Mutations in a minibinder against an SgcJ/EcaC family oxidoreductase

The site on this target, an SgcJ/EcaC family oxidoreductase from Actinomycetes, mixes nonpolar side chains with charged ones and with exposed backbone in strands and loops. A binder has to cover the greasy parts without stripping water from polar groups that it cannot pair. No binding measurements enter this account, and all structures and effects are predictions.

Target sequence: MTALHASTPESVLSLLGTALAEGRPDDAASLYEPDAVFFYAPGTAPKTGRDEIRSALADLVAIHPTMHNDVLRTVVVGDIATVVNAWRIDGTRPDGRPIAMSAVSTDVLRRRADDSWAILIDDPWGVSR

Starting binder sequence, 84 residues: MEGLEKLLDYLPDNAWINAYLFVNKILTSDDKDEKRKVLRELESHLAYIVREIGESEEPNAAERQAMALKYSEKLLEEARKVAQ

Folding the sequences together gives this model.
């Protein structure tokens, strides 16, 4: 596995967007901690752990996503960060028609031993609920 | 699926896209257990969104909720046939 190295909490989101746009769900999943939790859709149980999160990300890859991020706030305390991000994903249905979704997320990130950052809690709907 | 297209008029865009992704997984999976799991996720998501529509302060919330419920039930009926 090629290690993606996110040197800042915000750059995790940029690397995630690139991996999804390039159809690389394994690389996208590597940006999550092994014990991460992902609230992928309101009203459903969250995905837990890298395998479940990879599967959800692979589903998203099917609409050929382009992610846009507007980080509104980053707070770092030691090895923990919170990021509030106004995101948008533009994509394409199998019939060729465009789709888009957007919300304001709350994410908790953790600094790894190699000083890179990774997602511990991903709640894309955390502000917009 | 006809239910999914009808829901376009009644669900918020984000909710509709989530439903679309669930349906796409149900249609494309080769694994019956996976289809059933995703069907339950779709059901939970739609129920949550329908309730949320009814709780909104929008002027036509009750009418939108009734139509969202109607076409959510239609979509789930269609999806169950595929997931069997």
């Amino acid at each position: 596995m090629t290690a993606l190295h996110a040197s800042t909490p915000e750059s995790v989101l940029s690397l995630l967007g690139t991996a999804l746009a390039e159809g690389r769900p394994d690389d996208a999943a590597s940006l999550y901690e092994p014990d991460a939790v992902f609230f992928y859709a309101p009203g459903t149980a969250p995905k837990t752990g890298r395998d479940e999160i990879r599967s959800a990300l692979a589903d998203l890859v099917a609409i050929h996503p382009t992610m846009h991020n507007d980080v509104l706030r980053t707070v770092v305390v030691g090895d923990i960060a919170t990021v509030v991000n106004a995101w948008r994903i533009d994509g394409t249905r199998p019939d060729g028609r465009p789709i888009a979704m957007s919300a304001v997320s709350t994410d908790v990130l953790r600094r790894r031993a190699d000083d890179s950052w990774a997602i511990l809690i991903d709640d894309p709907w955390g502000v917009s609920r | 699926m006809e239910g999914l297209e009808k829901l376009l008029d009644y669900l918020p865009d984000n909710a509709w896209i989530n439903a679309y992704l669930f349906v796409n997984k149900i249609l494309t999976s080769d694994d019956k257990d996976e289809k059933r799991k995703v069907l339950r996720e779709l059901e939970s998501h739609l129920a949550y969104i329908v309730r949320e529509i009814g709780e909104s302060e929008e002027p036509n919330a009750a009418e939108r909720q009734a139509m969202a419920l109607k076409y959510s039930e239609k979509l789930l009926e269609e999806a169950r046939k595929v997931a069997q």

The starting binder met the target mainly through helices 2 and 3. Each mutant was made from, and compared with, the best design up to that point, called the template.

Upon mutation of H to F at position 45, in binder helix 3, the complex was predicted to form about as readily as before. The histidine had made a hydrogen bond to the backbone of target P42, whereas phenylalanine lay against target loop residues A41 and P42. Binder W16 also picked up target I99. Nonpolar contact may have made up for the missing bond. The starting design remained the template.

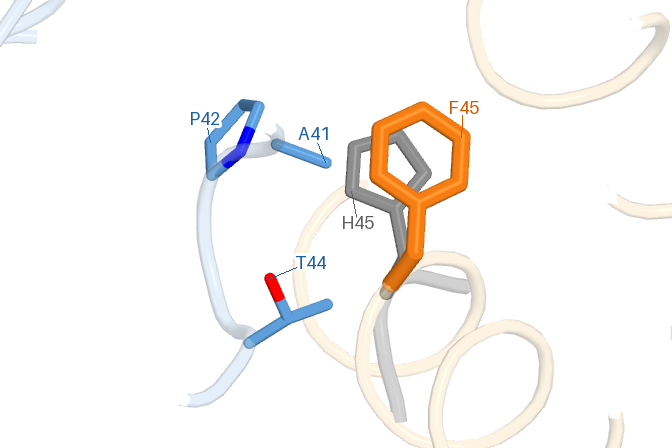
H to F at position 45 near target A41, P42 and T44, with the old side chain in gray, the new one in orange and target residues in blue. Throughout, dashed lines are the polar contacts of just the one model drawn; the text follows the consensus of the predictions, so the two can differ.

The form with Y to F at position 20, in helix 2, performed better against the target than the template in the predictions. Tyrosine had contacted target I63, R93, P94 and I99, and phenylalanine kept only I63 and P94, so the contacts alone did not explain the gain. Possibly the tyrosine hydroxyl had been costly to bury without a hydrogen-bonding partner on the target. This mutant became the template.

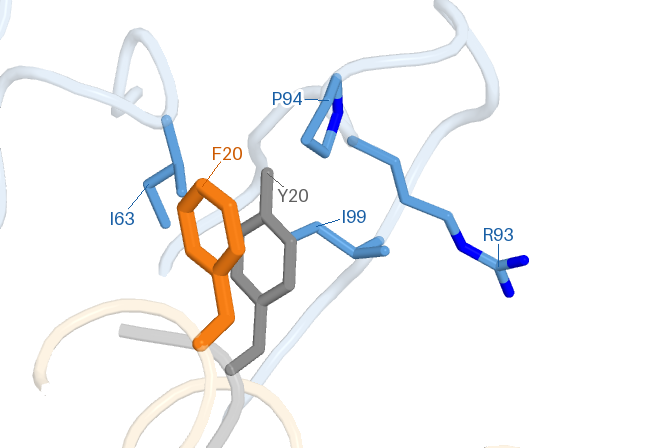
Y to F at position 20, with target I63, R93, P94 and I99.

As a result of S to K at position 44, in helix 3, predicted affinity was neither clearly gained nor lost. Both side chains only grazed target G43 and T44, so the added charge apparently had little to act on. A new contact between binder N18 and target W125 brought no evident benefit, and S44 was retained.

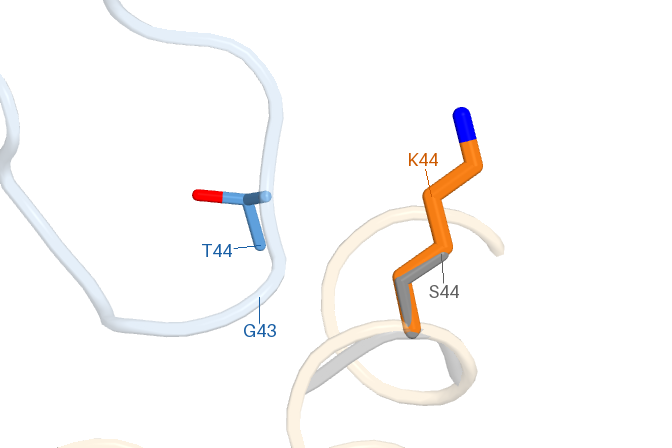
S to K at position 44, beside target G43 and T44.

With L to E at position 27, in helix 2, modelled engagement with the target likely remained steady. Neither residue made a lasting contact with the target, which may be why exchanging a nonpolar side chain for an acid mattered so little. The template was unchanged.

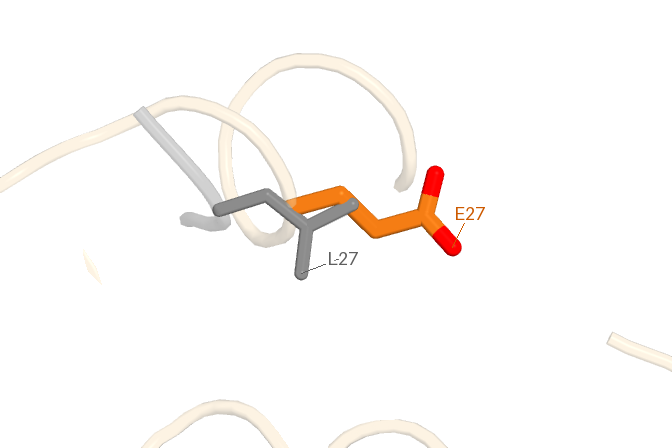
L to E at position 27, with no target residue near enough to be drawn.

Predicted binding strength for K to L at position 25, in helix 2, seemed far lower than for the template. Lysine had rested against target D59, formed a salt bridge with it and hydrogen bonded to target S55. Leucine could make neither polar interaction and merely brushed D59. New contacts elsewhere, from binder N24, K37 and H45 to target D59, E52 and A41 respectively, did not compensate. The acidic side chain on this target helix probably needed its positive partner, and K25 stayed.

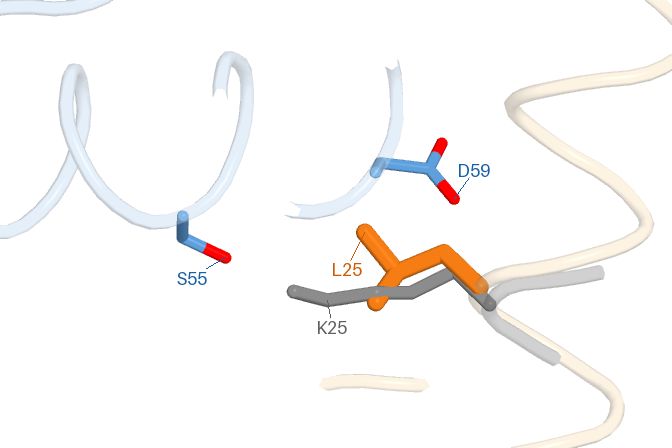
K to L at position 25, with target S55 and D59.

Upon mutation of I to T at position 17, in helix 2, the complex was predicted to form more readily. Isoleucine had lain along target strand residues I99, A100 and M101. Threonine kept I99 and M101 and added a hydrogen bond to the backbone of A100. It is branched like isoleucine but carries a hydroxyl, which plausibly suited a strand offering both nonpolar side chains and polar backbone. Elsewhere, binder W16 and F20 gained contact with target I99, binder N18 reached target W125, and binder K25 lost its bond to target S55. T17 joined F20 in the template.

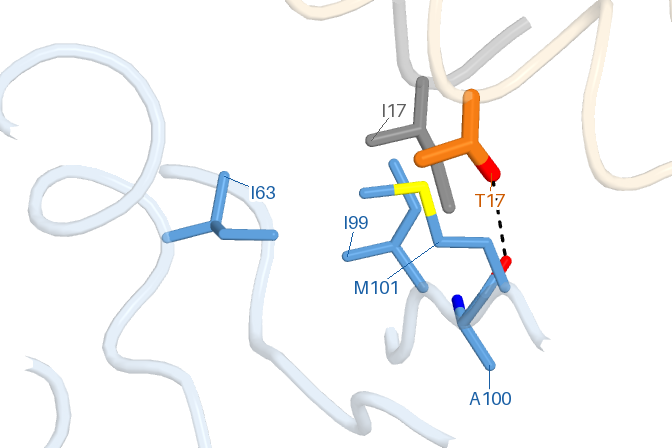
I to T at position 17, with target I63, I99, A100 and M101.

The form with L to Y at position 21, in helix 2, was predicted to perform far worse than the template. Leucine had sat against target I63. The mutant could not be placed reliably on the target, so there were no new contacts to interpret. One possibility is that the large, rigid ring did not fit the available space. The template kept L21.

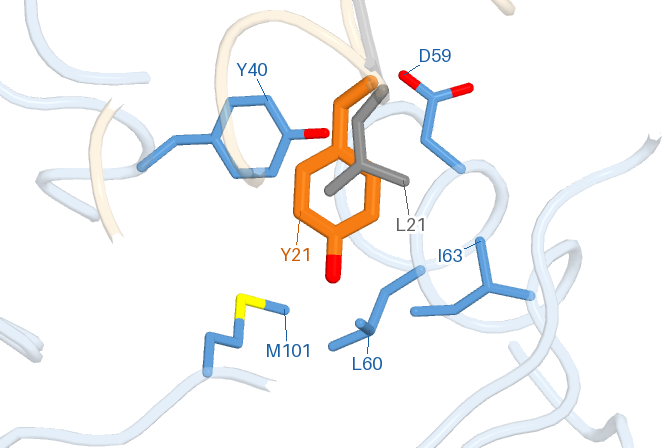
L to Y at position 21, with target Y40, D59, L60, I63 and M101.

As a result of N to L at position 18, in helix 2, predicted affinity was gained. Asparagine had touched target A41 and W125, and leucine held both while also reaching M101. These neighbors are largely nonpolar, so a hydrocarbon side chain was probably easier to bury among them than an amide. A close approach of like charges, binder K37 and target K47, also disappeared. L18 was carried forward with T17 and F20.

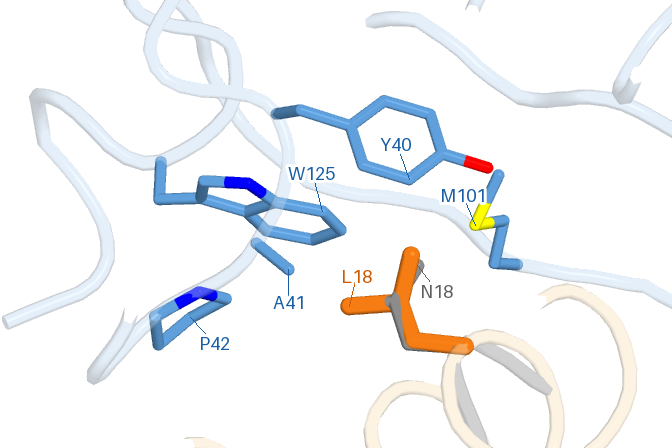
N to L at position 18, with target Y40, A41, P42, M101 and W125.

With Y to L at position 48, in helix 3, computed engagement likely held steady. Leucine covered target P42 and G43 just as tyrosine had, suggesting that this stretch of loop did not require an aromatic ring. The hydrogen bond from binder Y48 to target R129 in the starting design was already absent from the template. The mutation was not adopted.

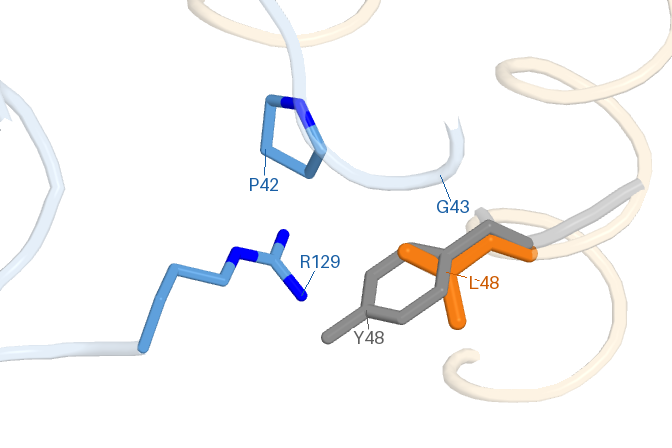
Y to L at position 48, with target P42, G43 and R129.

Binding strength for H to K at position 45 was computed to be far lower than for the template. Both residues hydrogen bonded to the backbone of target P42, leaving the drop unexplained by the contacts. Since phenylalanine had been tolerated here without that bond, the position may have preferred a ring to a flexible, charged chain that is costly to remove from water. H45 was retained.

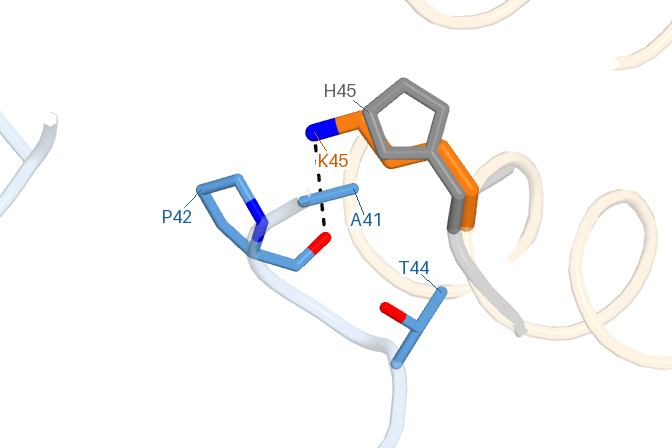
H to K at position 45, with target A41, P42 and T44.

Upon mutation of L to R at position 21, the complex was predicted to form far less readily. In place of leucine's contact with target I63, arginine pressed against target Y40, L60 and M101 and hydrogen bonded to Y40. Binder K25 also regained its bond to target S55. Despite the added contacts, the new charge sat among mostly nonpolar residues with no salt bridge. Taken with the tyrosine mutant, this suggested a site unsuited to larger, more polar side chains, and L21 stayed.

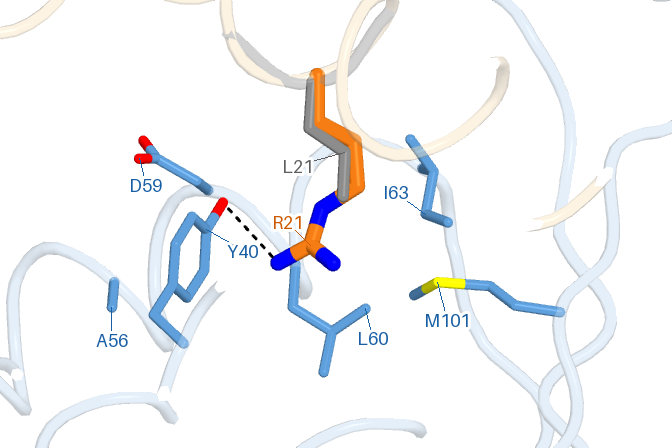
L to R at position 21, with target Y40, A56, D59, L60, I63 and M101.

The form with L to I at position 18 performed on a par with the template in the predictions. Isoleucine met the same target residues, A41, M101 and W125, so nonpolar character seemed to matter more than where the side chain branched. The template kept L18.

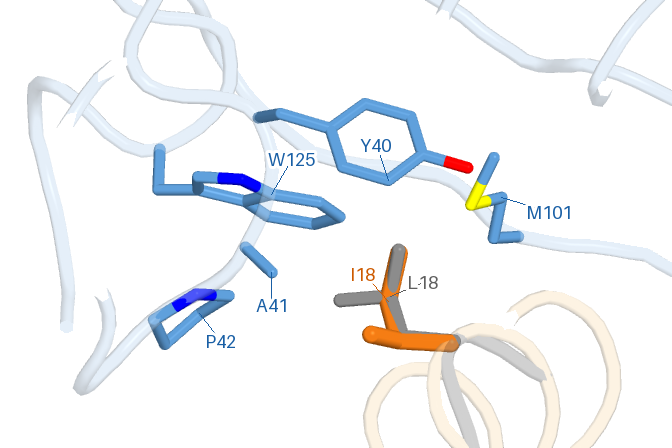
L to I at position 18, with target Y40, A41, P42, M101 and W125.

As a result of Y to T at position 48, expected affinity was essentially unchanged. The shorter threonine stayed against target G43 but no longer reached P42. As with leucine at this position, removing the ring had little effect, which implied that it contributed little. Y48 remained in the template.

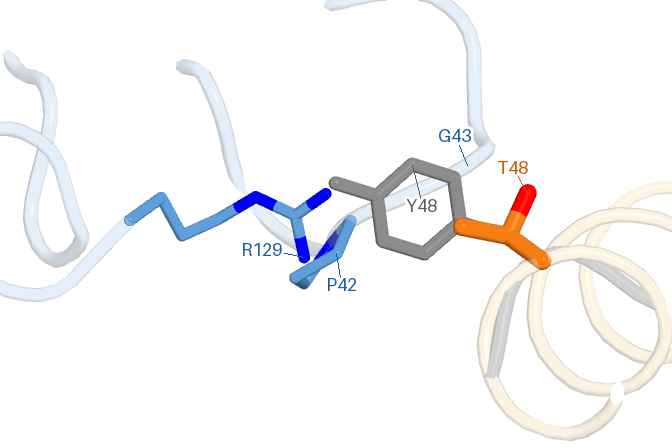
Y to T at position 48, with target P42, G43 and R129.

With N to S at position 24, in helix 2, predicted engagement likely stayed where it was. Asparagine had only skimmed target A62 and P94, and serine made no persistent contact. There was apparently little to lose, and the template was left as it stood.

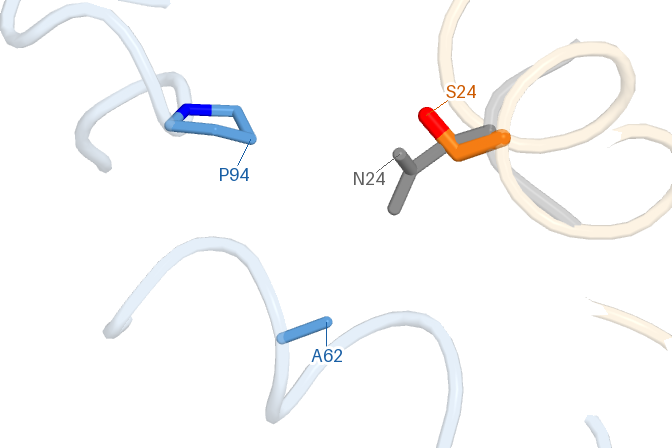
N to S at position 24, with target A62 and P94.

Modelled binding strength for V to I at position 82, in helix 4, seemed level with the template. Neither side chain was in regular contact with the target, so the extra carbon presumably had no bearing on the interface. V82 was retained.

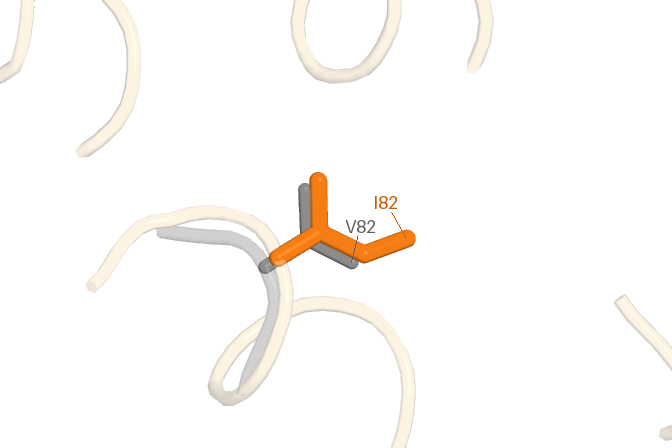
V to I at position 82, with no target residue close enough to show.

Upon mutation of E to K at position 34, in helix 3, the complex was expected to form about as readily as before. Glutamate had made marginal contact with target S55 and lysine had no stable partner, so the charge reversal probably lay too far out to matter. The bond from binder K25 to target S55 returned without evident benefit. The mutation was not kept.

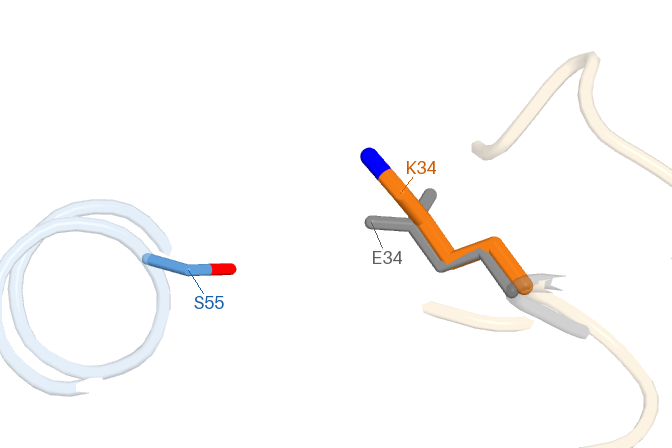
E to K at position 34, with target S55.

The best design overall carried I to T at position 17, N to L at position 18 and Y to F at position 20, all in helix 2. It was predicted to bind far better than the starting design, and its interface was modelled with confidence.

Final binder sequence: MEGLEKLLDYLPDNAWTLAFLFVNKILTSDDKDEKRKVLRELESHLAYIVREIGESEEPNAAERQAMALKYSEKLLEEARKVAQ

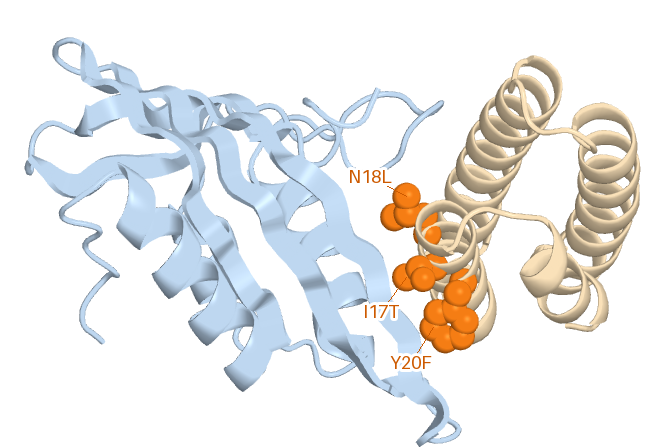
The whole final complex, with the target in pale blue, the binder in pale orange and the side chains that differ from the start as orange spheres.

The predictions favored a binder whose helix 2 offered a mostly nonpolar face, with polar groups where the target could pair them. That meant threonine at position 17 for the backbone of target A100, leucine or isoleucine at 18 for target A41, M101 and W125, phenylalanine at 20 beside target P94 and I99, leucine at 21 for target I63, and lysine at 25 for target D59. In helix 3, histidine or phenylalanine at 45 suited the loop around target P42. Binder N14, W16 and F22 also lined the final interface, and binder K37 and E41 formed salt bridges with target E52 and K47, but these positions were not varied.

The substitutions tried at binder positions 24, 27, 34, 44, 48 and 82 made little predicted difference. What the predictions strongly disfavored was a larger, more polar residue at 21, a lysine at 45, and a nonpolar replacement at 25 that gave up the salt bridge to target D59.